The starting design is a 76-residue minibinder modelled against the B5 domain of the phenylalanine--tRNA ligase beta subunit from Mycobacterium bovis. Its second strand pairs edge to edge with a target strand, while its first and third strands reach a neighbouring target helix. All structures and binding outcomes described here are computed, and none is measured.

Target sequence: WSPPPIRMGVDVPDRIAGVAYPQGTTARRLAQIGAVVTHDGDTLTVTPPSWRPDLRQPADLVEEVLRLEGLEVIPS

Starting binder sequence: GSRRRVIFFIWARKDGKKPFPAFAMLSPEPAPAFLKPSDLSPEMRQILAERKAEIKARYGVSDDDLRIELEEVEVP

Co-folded model of the target and the binder:
């Protein structure tokens, strides 16, 4: 068994964040958390990792991307 | 220490436009000390070969239009 794929527009995180992320940013962040990402024109098809049952909708994926990209270097 | 993994990207270029990340996934294998293609397992090489063939068919591109990139990342 594997989680069902989630489809999301490639620019959705950019529009929500109000910035143009460098090309590949969304794919990189989603792959970093264990998802498999493929490009299908203007749509990403994302298979989330099995250990993340909380990732089931595009909004969940956007939240992960924005959180990882929105993190600043924390002063020690 | 740290747990290091590798993200595999297959970048595709079509019609002279900027490359896009046609495929991305996190390797299930630990990152080697130096990111060398010769350290890829037979299973990973097979997965990448299959994804390259699918990308060539989908976008009508050749091997010269594809680039495999290894990016080291740290995971929990």

Backbone hydrogen bonds join binder A22 to target H39 and binder A24 to target V37. Around this pairing, binder F20, P21, F23, M25 and L26 cover target G24, A27, G34, V36, T38 and H39. On the binder's first strand, I7 meets target A31 and Q32, F9 lies against target R28, and W11 touches target Q23, which also hydrogen-bonds to the backbone of binder P19. Salt bridges link binder E71 to target R28 and binder R58 to target D40, and binder Y59 hydrogen-bonds to the target H39 backbone. Each candidate carries substitutions in the binder and is compared with the reference, the best design up to that point.

The first candidate, F20->S, makes no appreciable difference to predicted complex formation. The phenylalanine rests on target H39, whereas serine only grazes target Q23. Binder P19 also loses its hydrogen bond, and binder P21 leaves target G24 and A27. The ring appears dispensable, but the starting design remains the reference.

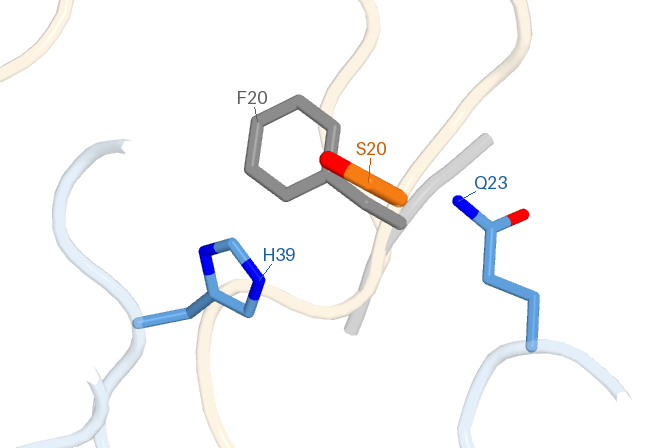
Binder F20->S, with the old side chain in gray, the new one in orange, and target Q23 and H39 in blue. Only one of the repeated predictions is pictured each time, with dashes for its possible hydrogen bonds; only those that persist from model to model count as bonds in the text.

The W11->L/P21->H/A24->K variant is predicted to be a far weaker binder than the reference. The original residues contact target Q23, G24, A27, V37 and H39, while the variant has no reliable placement. Larger, polar side chains may disturb the strand pairing, although no single substitution can be blamed.

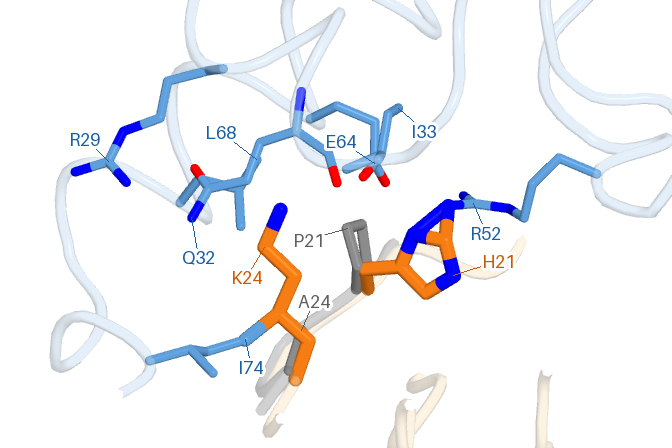
P21->H/A24->K, with the old binder overlaid on the new pose, near target R29, Q32, I33, R52, E64 and L68.

The A22->Y change hurts modelled binding. Tyrosine keeps the backbone hydrogen bond to target H39, and contacts even appear between binder W11 and target G24, and between binder F20 and target V10 and Q23. These contacts do not explain the loss, and alanine is retained.

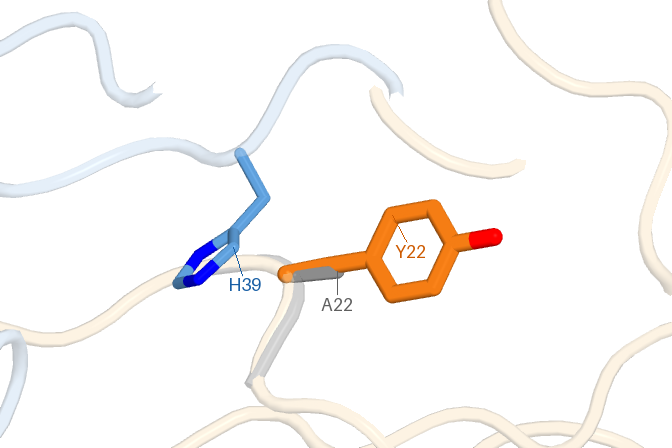
A22->Y beside target H39.

After F9->Y/P19->L/L26->W, the binder is expected to bind much more loosely. The replaced residues engage target R28, Q23 and G34, respectively, and the new complex is too uncertain to assign contacts. Tryptophan may be too bulky beside target G34, or losing proline may loosen the binder loop, but these effects cannot be separated.

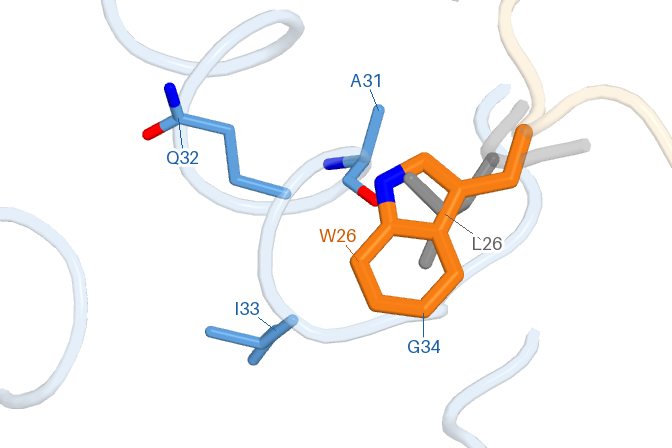
L26->W with target A31, Q32, I33 and G34.

For P21->A, the computed consequence is a large loss in complex formation. Proline sits against target G24, A27 and H39, where the helix lies beside the strand. With alanine, the binder finds no dependable pose. This isolated substitution marks the position as sensitive, perhaps because alanine both fills less space and restrains the backbone less.

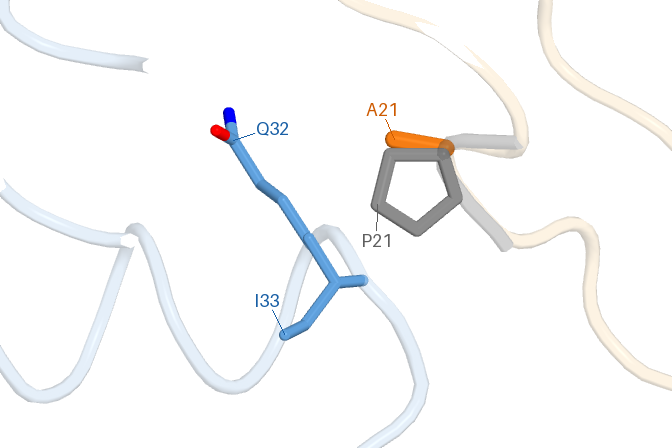
P21->A, with the old binder superimposed on the new pose, and target Q32 and I33.

Set against the reference, I7->V/P32->L/R45->K is a stronger binder in the prediction. The shorter valine keeps target A31 but gives up target Q32, which now contacts binder L26 and V73 and hydrogen-bonds to the backbone of binder E74. Binder positions 32 and 45 make no stable target contact before or after. Trimming position 7 may let its neighbours close around the glutamine, although its contribution is not isolated. This candidate becomes the reference.

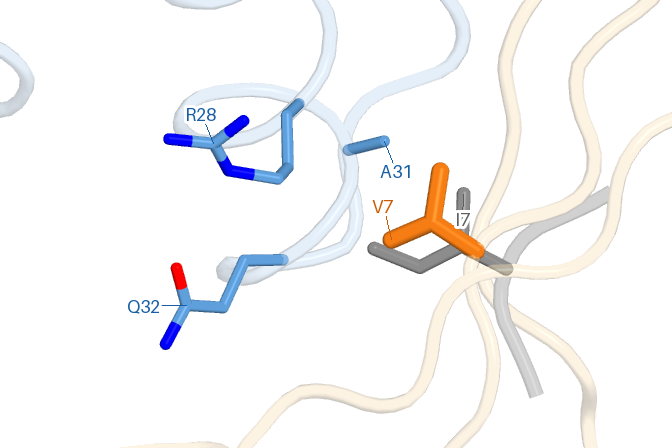
I7->V with target R28, A31 and Q32.

The A22->L change severely hurts predicted binding. Alanine pairs through its backbone with target H39, whereas the leucine variant cannot be placed with confidence. Together with the tyrosine result, this suggests that the position suits a small side chain, even though the hydrogen bond itself uses only main-chain atoms.

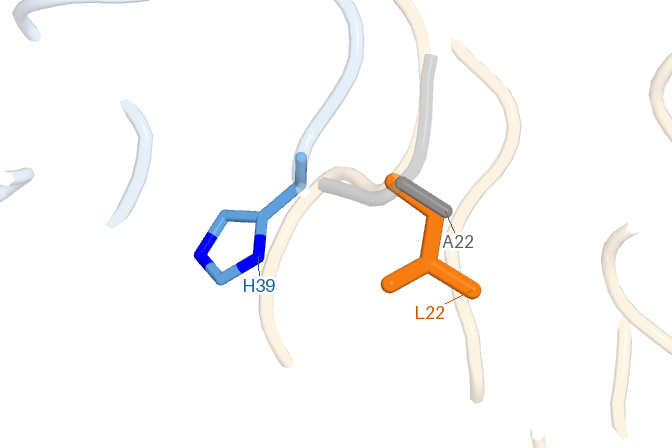
A22->L beside target H39.

After A24->M/E74->L/P76->N, modelled binding is much looser. In the reference, the backbones of binder A24 and E74 bond to target V37 and Q32, and binder P76 rests on target I33. No trustworthy arrangement emerges for the candidate. Methionine may crowd the paired strand, but the changes near the binder's C terminus could equally be responsible.

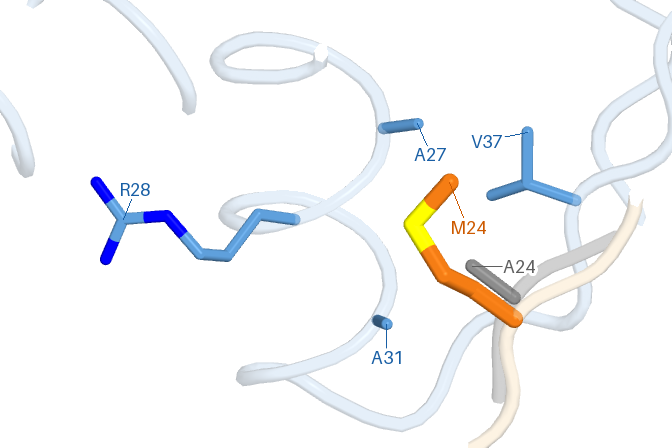
A24->M among target A27, R28, A31 and V37.

W11->N/A24->D/E71->Q brings a large predicted loss in complex formation. The old residues supply packing on target Q23, pairing with target V37 and a salt bridge to target R28; the new contacts are unresolved. Asparagine offers less surface than tryptophan, aspartate generally suits strands poorly, and glutamine lacks the charge for a salt bridge, so any of them could contribute.

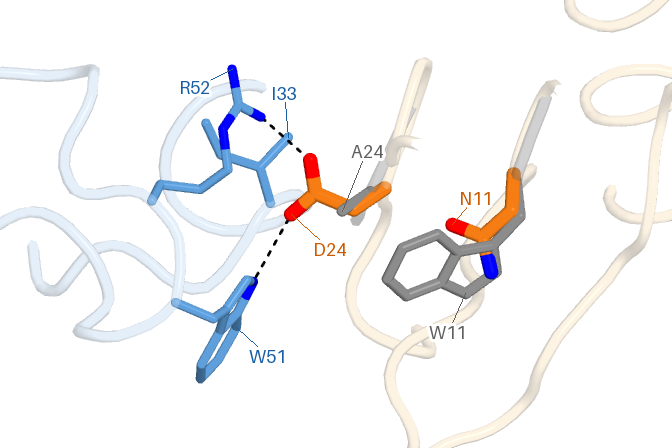
W11->N/A24->D, with the old binder laid over the new pose, and target I33, W51 and R52.

The V73->Q variant is computed to be a much weaker binder than the reference. Glutamine still touches target Q32, as valine does, and binder V7 gains contact there. Elsewhere, however, binder W11 leaves target Q23, binder F23 leaves target T38, and binder E71 loses its salt bridge to target R28. A compact, beta-branched residue here may help hold the sheet in a shape that supports these other contacts.

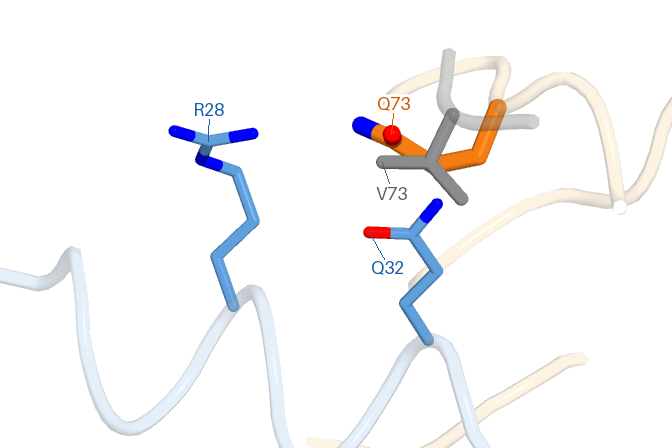
V73->Q with target R28 and Q32.

The Q46->R change slightly helps predicted binding. The position lies in the binder's first helix, and neither residue has a lasting contact with the target, so the interface offers no explanation for the small gain. The substitution is carried into the reference.

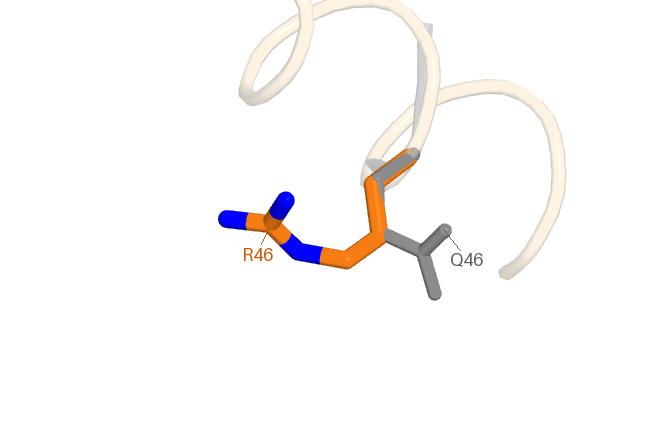
Q46->R, with no target residue near enough to be drawn.

After G1->S/P28->S/A33->P, the binder is expected to bind more loosely. None of these loop positions steadily engages the target in either form. Binder L26 loses target Q32, while binder V75 gains it and binder R58 adds packing on target D40. The effect is presumably indirect, and the reference is unchanged.

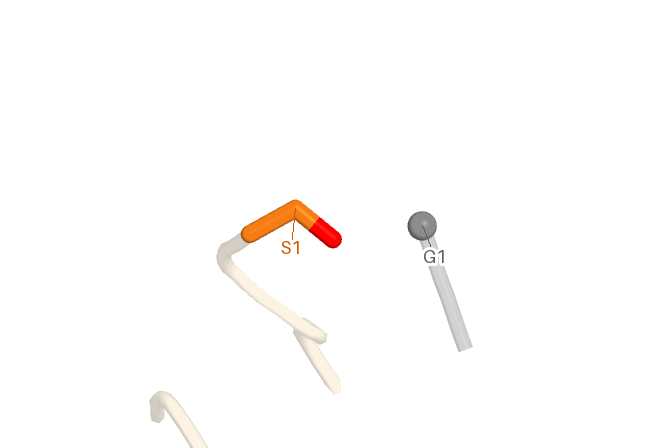
G1->S, with the old binder overlaid on the new pose and no target residue within drawing range.

For F9->L/P21->V, the predicted consequence is a gain in complex formation. In the reference, binder F9 touches target A27 and R28, and leucine keeps only R28. Binder P21 touches target Q23, G24, A27 and H39, and valine keeps only A27. Meanwhile, binder V7 reaches target Q32 and binder E69 forms a new salt bridge with target R28. Valine may provide bulk and backbone restraint that alanine lacks, and leucine may leave the arginine more accessible, but neither is tested alone. Both substitutions join the reference.

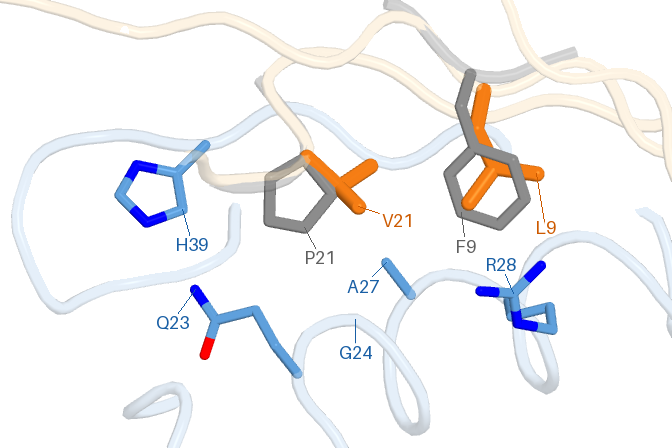
F9->L/P21->V with target Q23, G24, A27, R28 and H39.

The P19->H/V73->H variant is a far weaker binder than the reference in the model. Binder P19 hydrogen-bonds through its backbone to target Q23, and binder V73 lies against target Q32; with the histidines, no credible pose is found. This agrees with the earlier loss on replacing valine 73, although removing the loop proline may also matter.

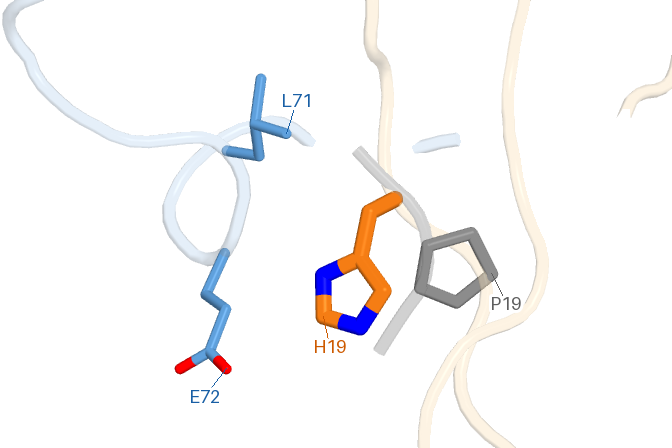
P19->H, with the old binder superimposed on the new pose, and target L71 and E72.

The best design overall carries I7->V/F9->L/P21->V/P32->L/R45->K/Q46->R. It is predicted to bind far better than the starting design, with moderate confidence in the modelled interface.

Final binder sequence: GSRRRVVFLIWARKDGKKPFVAFAMLSPEPALAFLKPSDLSPEMKRILAERKAEIKARYGVSDDDLRIELEEVEVP

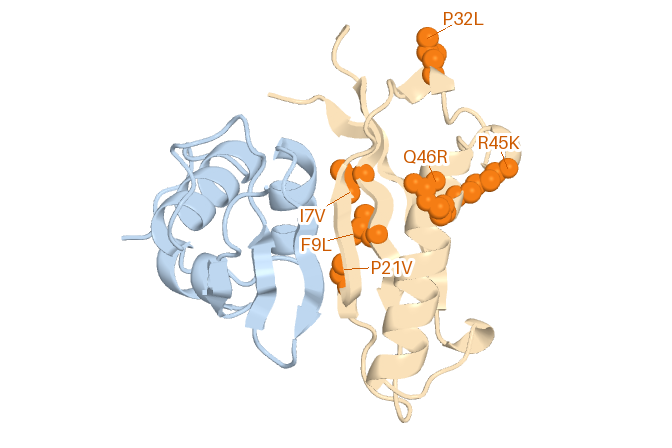
The whole final complex, with the target in pale blue, the binder in pale orange, and side chains that differ from the start as orange spheres.

For this target, the predictions favor a binder strand that pairs with target V37 and H39, with alanine at binder positions 22 and 24. The evidence for a small residue is direct at 22 but comes only from combined substitutions at 24. Binder position 21 suits proline or, alongside L9, valine against target A27. Along the target helix, the favored design places aliphatic V7, L9, L26 and V73 against target R28, A31 and Q32. Binder E69 and E71 complement the charge of target R28, and binder R58 that of target D40. Binder W11 and P19 hold target Q23 and binder F23 covers target V36 and T38, although their individual importance is untested, while the ring of binder F20 appears optional.

The predictions argue against bulky residues at binder position 22, alanine at 21 and glutamine at 73, and less directly against long or charged residues at 24 and replacement of P19. They favor compact side chains around an intact strand pairing, and added contacts alone are no assurance of better modelled binding.